Student: What surface of the target, an acyltransferase from Bacteroidota, does this 85-residue minibinder cover?
Target: MKKRAIKFLFRSIRLPLWYISMEKCSKFQFFCLKEMGVKFNGKPRYLSAKVWFDGTDYSLIKIGNNVTISSNIRILTHDWALDTIYQGYYGTRQDKPLGRTRAVEIGDSCFIGTGSLILPGTKLGKCCIVGAGAVVRGHFPDGSIIVGNPGKAIEINSKEYLNKFI
Starting binder: GRTRAEFRRDLQNVRRVAREALDRRGSDPAREAQRVQRQLDRVGGGDDQETRVLRALYATVIEAVRSSEEDLRDLLRFLDVLLAN

Modelled complex:
């Protein structure tokens, strides 16, 4: 098993390290996730504690430059719902399981709010804001502000929102 | 508990111990694992976050000494990131 030491340390020390120094924890997570296969385009702005992943193929995840990820984010690349209900309706399984594996892409300068859930196949353009607790699926163009469950873009874009405060 | 300066010094000690273990591993990995175990024992039994990190790091050195040179090199790169400003 490759990267055994890094995978163990990622699981064992990121929370203690977060309590010691949030900045060091963010740099630590960036290093570990990159080593484990996450595709970064540059450096994240900040990676908070408790980013959770449902798969082992981290190369399915692309994260742009200057991205901020808040606490308790779940990034999903796998969905086994169809495989499960097929068994329920038909009593058997297909030769090829009906599980789906889909990439997640987060564009440059996105802000991912605390407690949000990023579903398989999500693709965010640049400068998107994911509101706290949002459940996001599908493609969102640059500047989208996404809220709720199901996640939907609101009328104002992130540039217009920013300009109200500068 | 440890001061920020003491914690940094202790991390530097982990890196030194890991580098020495890498250099010496080829002759007797079991002996090097025991040497690192003695360093782990010296960390003590505190419940503070710094102690938890140091214990996990030394335990990882021990496992890497037993498993592979690649694991030790990965750990050394990790420690460089922790010690970077």
């Amino acid at each position: 098993m490759k990267k055994r030491a890094i995978k163990f340390l990622f699981r064992s020390i990121r929370l203690p390290l977060w309590y010691i120094s949030m900045e060091k924890c963010s740099k630590f997570q960036f290093f570990c996730l990159k080593e484990m296969g996450v595709k970064f385009n540059g450096k994240p702005r900040y990676l908070s504690a408790k980013v959770w992943f449902d798969g082992t193929d981290y190369s399915l995840i692309k994260i742009g430059n200057n991205v901020t990820i808040s606490s308790n984010i779940r990034i999903l690349t796998h969905d086994w719902a169809l495989d499960t209900i097929y068994q329920g309706y038909y009593g058997t399984r297909q030769d090829k399981p009906l599980g789906r594996t889909r990439a997640v892409e987060i564009g440059d300068s996105c802000f991912i709010g605390t407690g949000s859930l990023i579903l398989p196949g999500t693709k965010l353009g640049k400068c998107c804001i994911v509101g706290a607790g949002a459940v996001v699926r599908g493609h969102f163009p640059d500047g989208s502000i996404i809220v709720g469950n199901p996640g939907k873009a609101i009328e104002i874009n992130s540039k217009e929102y920013l300009n109200k405060f500068i | 508990g440890r001061t920020r300066a003491e914690f940094r010094r202790d991390l530097q000690n982990v890196r030194r111990v890991a580098r020495e273990a890498l250099d010496r591993r080829g002759s007797d990995p079991a002996r090097e694992a025991q040497r690192v175990q003695r360093q782990l024992d010296r960390v003590g039994g505190g419940d503070d976050q710094e102690t938890r990190v140091l214990r996990a790091l030394y335990a990882t050195v021990i496992e890497a000494v037993r498993s592979s040179e690649e694991d030790l090199r990965d750990l050394l790169r990790f420690l460089d990131v922790l010690l970077a400003n």

Tutor: A mostly helical, hydrophobic patch including A5, L9, I13, P16, I20, F28 and F31, bordered by charged K3, R4, K24 and E35. The binder meets it mainly through helices 3 and 4. Every structure and outcome here is computed, and none comes from a binding measurement.

Student: With the starting design as the incumbent, does the binder attach better after F7V and A56L, written F7->V/A56->L?

Tutor: No, it is predicted to attach far less well. In the incumbent, F7 on helix 1 rests against target I20, and A56 on helix 3 skims target F8, L9, S12 and I13. The variant has no reliable bound arrangement, so contacts cannot show which edit is responsible.

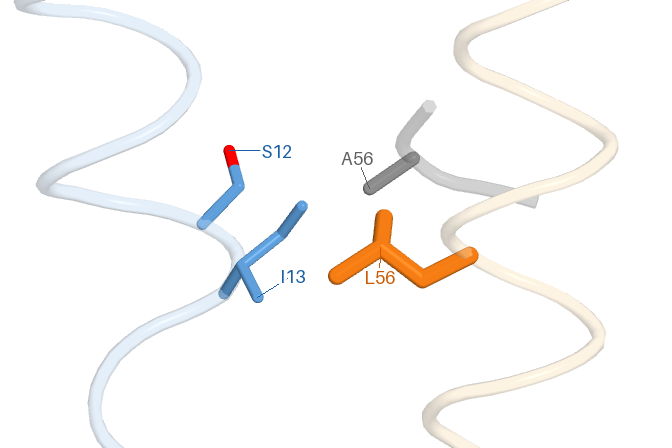
A56->L beside target S12 and I13, with the old side chain gray, the new one orange and target residues blue. These views use one predicted model apiece and draw its polar contacts as dashes; only those that persist from model to model count as bonds in the text.

Student: True or false: the R77->T variant binds less tightly than the incumbent.

Tutor: True, much less tightly in the prediction. R77, on helix 4, sits near the target's like-charged K3 but forms a salt bridge with its E35. Threonine gives up both and leans on target F31. The bridge probably outweighs the repulsion.

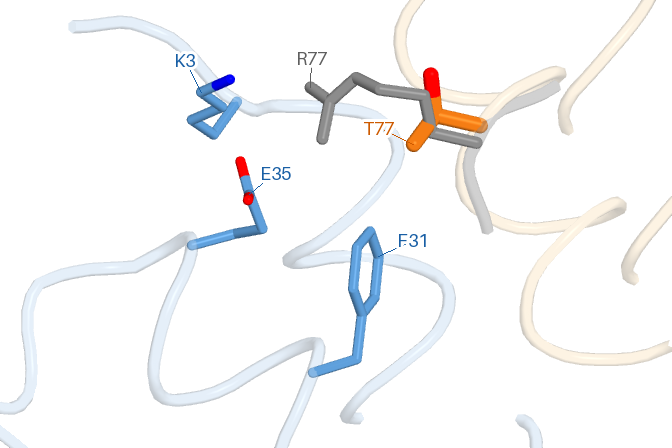
R77->T with target K3, F31 and E35.

Student: Is L75->I an upgrade?

Tutor: Yes, a predicted upgrade, and it becomes the incumbent. On helix 4, leucine only grazes target L9, whereas isoleucine settles against target A5. Binder T60 also gains target F8, and binder D71 gains A5. Branching nearer the backbone may seat this end more snugly.

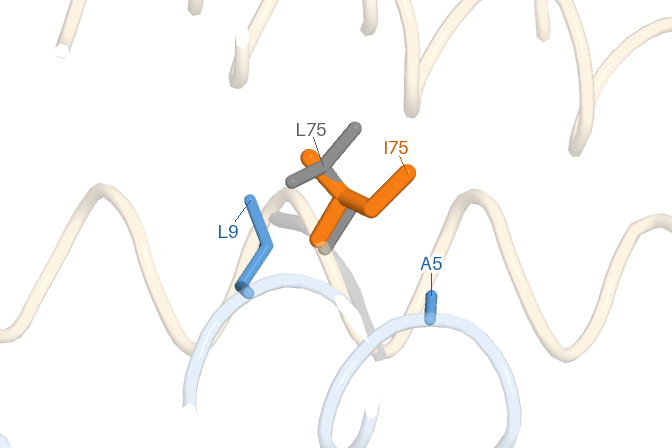
L75->I with target A5 and L9.

Student: Any binding benefit from Q49->P/R52->Q?

Tutor: No predicted benefit, no harm, so neither edit is kept. On helix 3, position 49 still lies against target P16, Y19 and I20, and 52 against P16. These nonpolar contacts apparently need neither glutamine's amide nor arginine's charge.

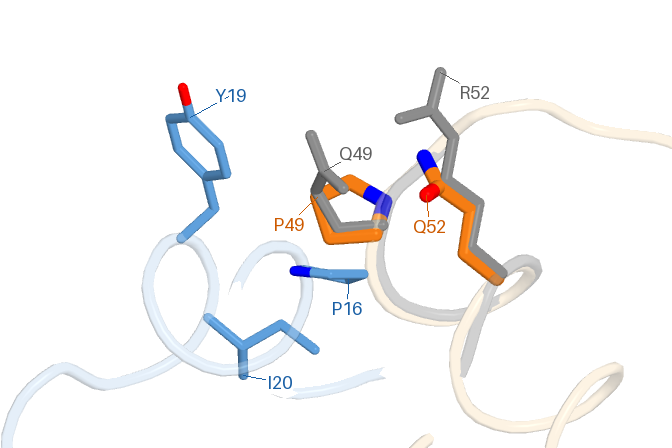
Q49->P/R52->Q with target P16, Y19 and I20.

Student: Does the binder hold on better after Q49->P/F78->V?

Tutor: Yes, the prediction is better, and both edits enter the incumbent. P49 keeps glutamine's partners. On helix 4, V78 retains target L9, F28 and F31 but releases I13 and C32, while binder L82 gains target F28. A smaller side chain may let the helix sit more comfortably. Proline's earlier neutral pairing points toward valine as the cause, though neither edit appears alone.

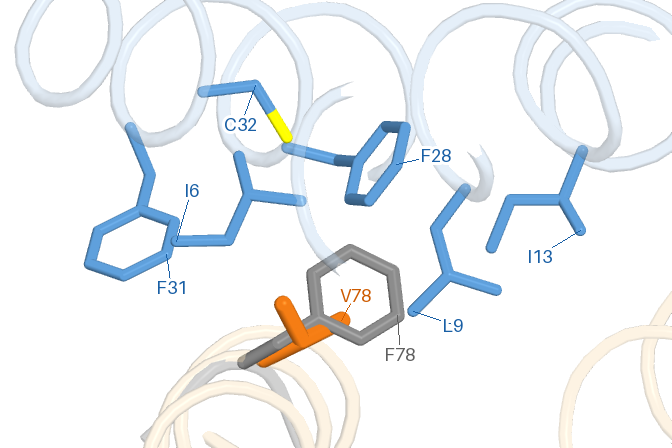
F78->V with target L9, I13, F28, F31 and C32.

Student: True or false: L57->T loosens binding.

Tutor: False; predicted binding is roughly equal, and the incumbent stays. Leucine on helix 3 presses on target L9, while the smaller, more polar threonine just brushes L9 and I13. That contact seems to contribute little.

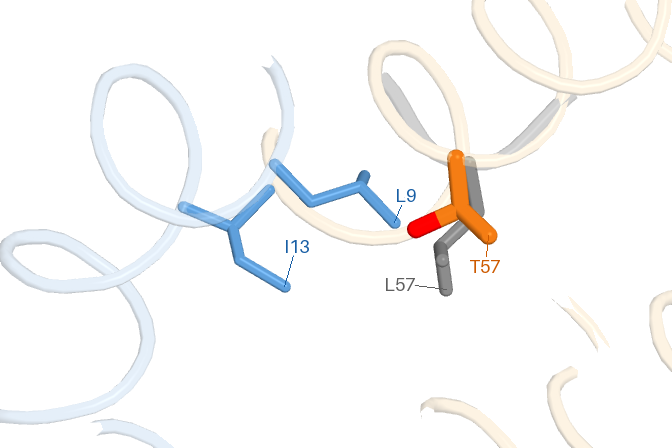
L57->T with target L9 and I13.

Student: Is S67->K/L82->E an upgrade?

Tutor: No, a predicted downgrade. S67 on helix 3 hydrogen-bonds to target R4; lysine hardly reaches it and carries the same charge. E82 on helix 4 keeps leucine's backbone hydrogen bond to target K24, but puts a charge against nonpolar L17 and F28. Binder A84 loses its backbone bond to K24, although V53 gains target L17. Either edit could account for the decline.

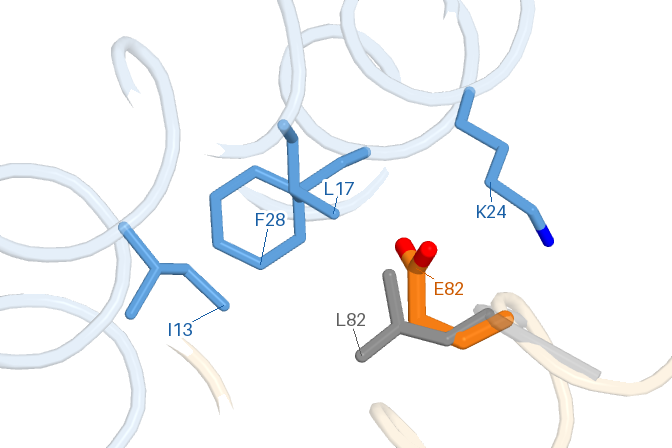
L82->E with target L17, K24 and F28.

Student: Any benefit from T60->I?

Tutor: None predicted, and no harm, so it is not carried forward. Both side chains on helix 3 touch target A5, F8 and L9. Extra hydrophobicity finds no new partner.

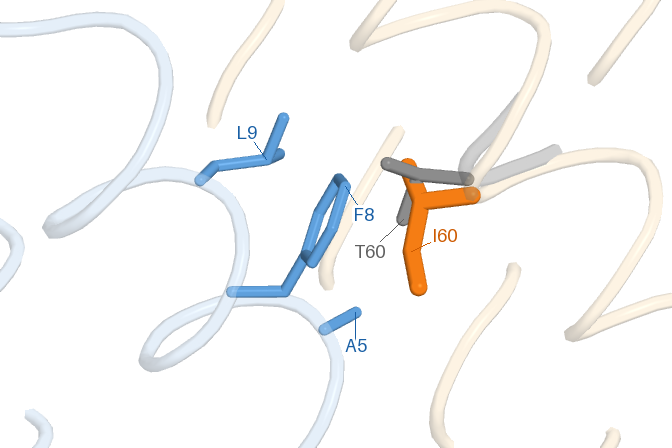
T60->I with target A5, F8 and L9.

Student: Does R52->E/A56->K make the binder attach better?

Tutor: No, it is modelled about as before, and the incumbent stands. On helix 3, position 52 stays against target P16 despite its reversed charge, and K56 lies along target S12 and I13, which alanine scarcely meets. So 56 can accommodate a long side chain, perhaps because lysine is flexible.

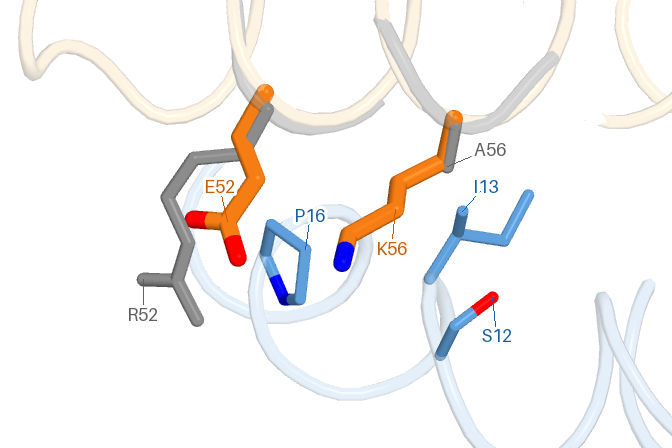
R52->E/A56->K with target S12, I13 and P16.

Student: True or false: the V53->I variant binds less tightly.

Tutor: False; computed binding is about equal, so valine stays. Isoleucine on helix 3 keeps target I13 and P16 and extends to L17. The added contact brings no evident gain.

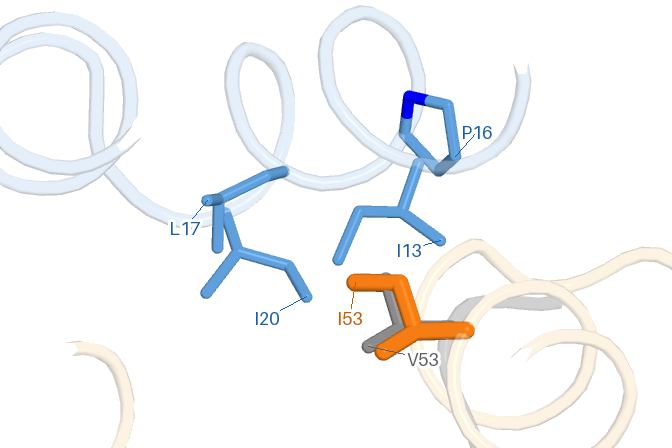
V53->I with target I13, P16 and L17.

Student: Would E50->D/V78->F be an upgrade?

Tutor: No, it is predicted to be a downgrade. D50 on helix 3 touches target I20 just as glutamate does. F78 regains target I13 and C32, but like charges draw close: binder R8 to target K24, and binder D74 to target E35. The ring may be too bulky, consistent with the earlier gain involving valine, although E50->D could contribute.

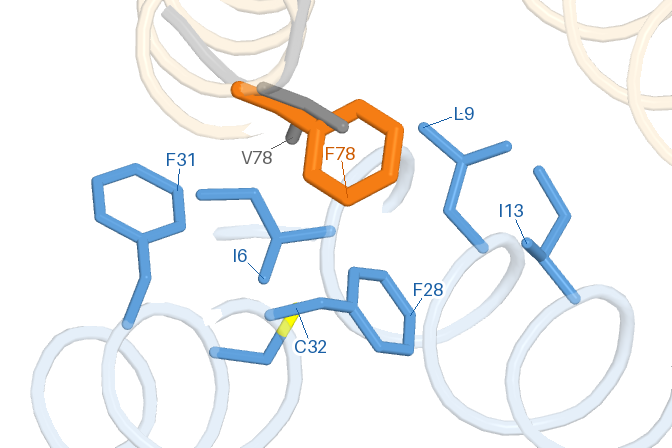
V78->F with target L9, I13, F28, F31 and C32.

Student: Does F7->H/E50->S bring any benefit?

Tutor: Neither benefit nor harm is predicted, and the incumbent remains. Histidine on helix 1 still covers target I20, while serine on helix 3 nearly loses touch with it. A more polar ring seems adequate at 7, and the contact from 50 looks dispensable.

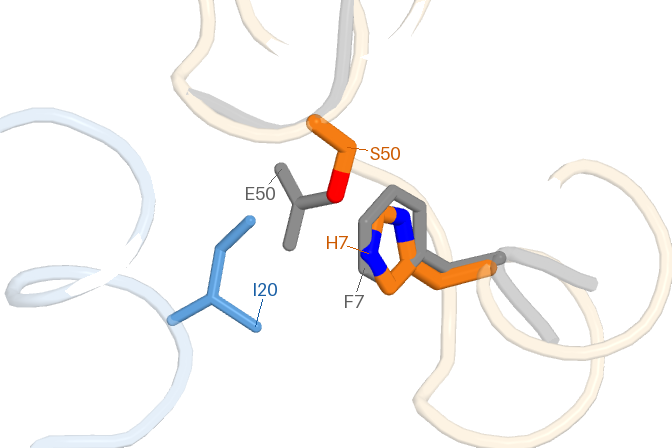
F7->H/E50->S with target I20.

Student: After L57->V/V78->M, is attachment better?

Tutor: No, it is expected to be about the same, so neither is adopted. V57 only skims target L9 and I13, M78 keeps valine's L9, F28 and F31, and binder V53 gains target L17. The like-charge pairs seen with phenylalanine return, so they alone probably don't explain that decline. Flexible methionine may fit where a rigid ring fits less well.

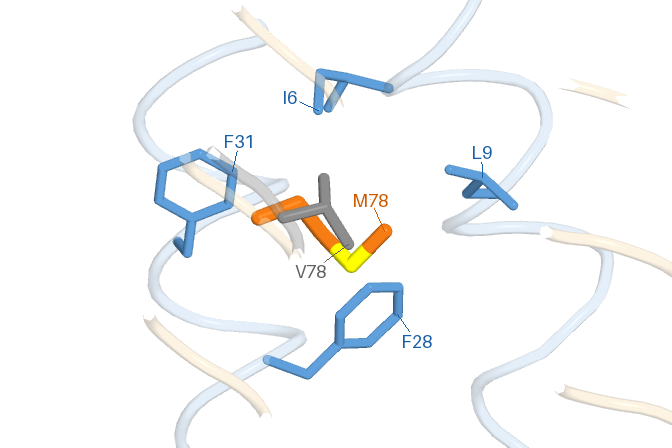
V78->M with target L9, F28 and F31.

Student: True or false: T60->A/N85->D weakens binding.

Tutor: False; the two designs are roughly level in the prediction, and the incumbent holds. A60 loses target A5 but keeps F8 and L9. At the binder's tail, asparagine grazes target K24 and K27; aspartate grazes only K24, forming no salt bridge despite its opposite charge.

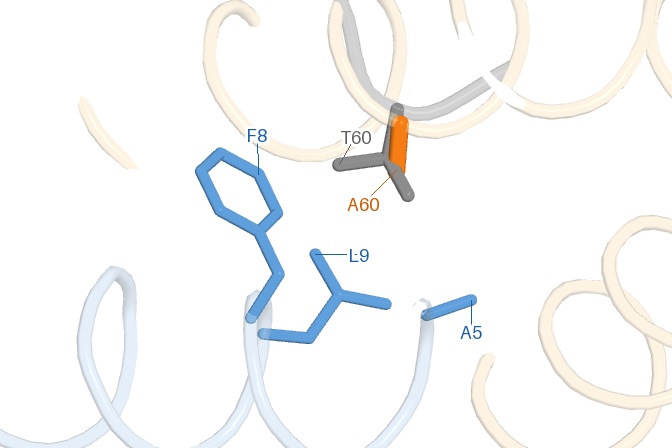
T60->A with target A5, F8 and L9.

Student: Is L57->I/V81->E an upgrade?

Tutor: No, more of a predicted sidegrade, and it isn't kept. I57 has only glancing contact with target L9 and I13. E81 on helix 4 lies against target F31 as valine does, perhaps using its carbon stem while its charge stays exposed.

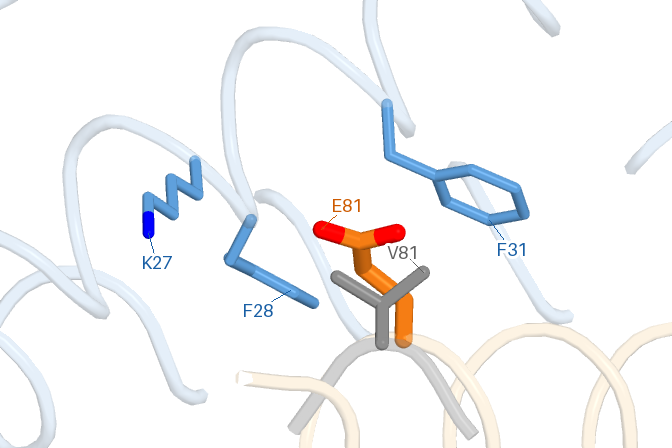
V81->E with target K27, F28 and F31.

Student: Any binding benefit from D71->L/V78->I?

Tutor: No benefit and no harm, as modelled. On helix 4, L71 trades aspartate's salt bridge with target R4 for nonpolar contact and still touches A5. Binder E63 now bridges to R4, possibly compensating. I78 adds target I6 to valine's partners. The incumbent stays.

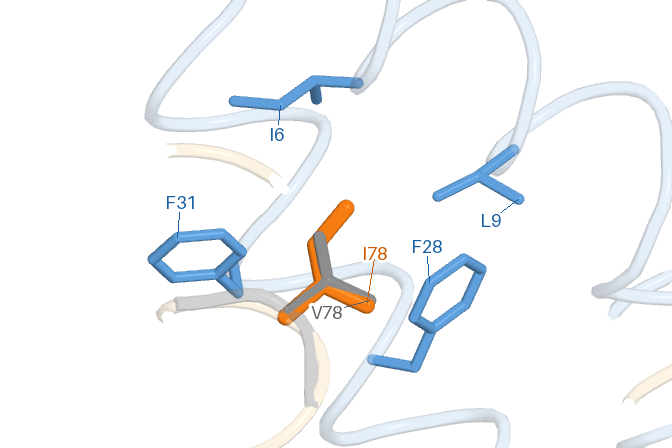
V78->I with target I6, L9, F28 and F31.

Student: Which design is best overall?

Tutor: The one carrying Q49->P/L75->I/F78->V. It is predicted to bind far better than the start, with a confidently modelled interface.
Final binder: GRTRAEFRRDLQNVRRVAREALDRRGSDPAREAQRVQRQLDRVGGGDDPETRVLRALYATVIEAVRSSEEDLRDILRVLDVLLAN

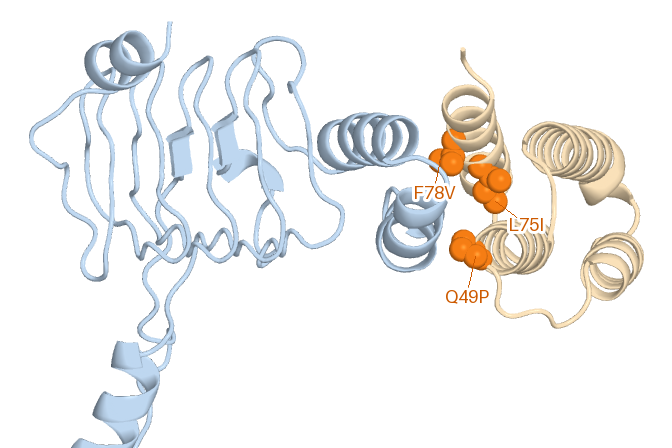
The final complex, with the target pale blue, the binder pale orange and side chains that differ from the start as orange spheres.

Student: What does this target want from a binder?

Tutor: The predictions favor a well-fitted nonpolar face with polar contacts at its edges. Helix 4 shows the clearest preferences: isoleucine at 75 against target A5, arginine at 77 for target E35, and valine, isoleucine or methionine at 78 against target L9, F28 and F31. Binder 49 and 53 cover the region around target P16, where proline and valine serve well. Binder 52, 57, 60 and 81 tolerate varied side chains, and more contact does not by itself help.

Avoid giving up the R77 salt bridge. On the less certain evidence of paired edits, also avoid phenylalanine at 78 and the F7->V/A56->L combination, and keep serine at 67 for target R4 and leucine at 82 for target L17 and F28.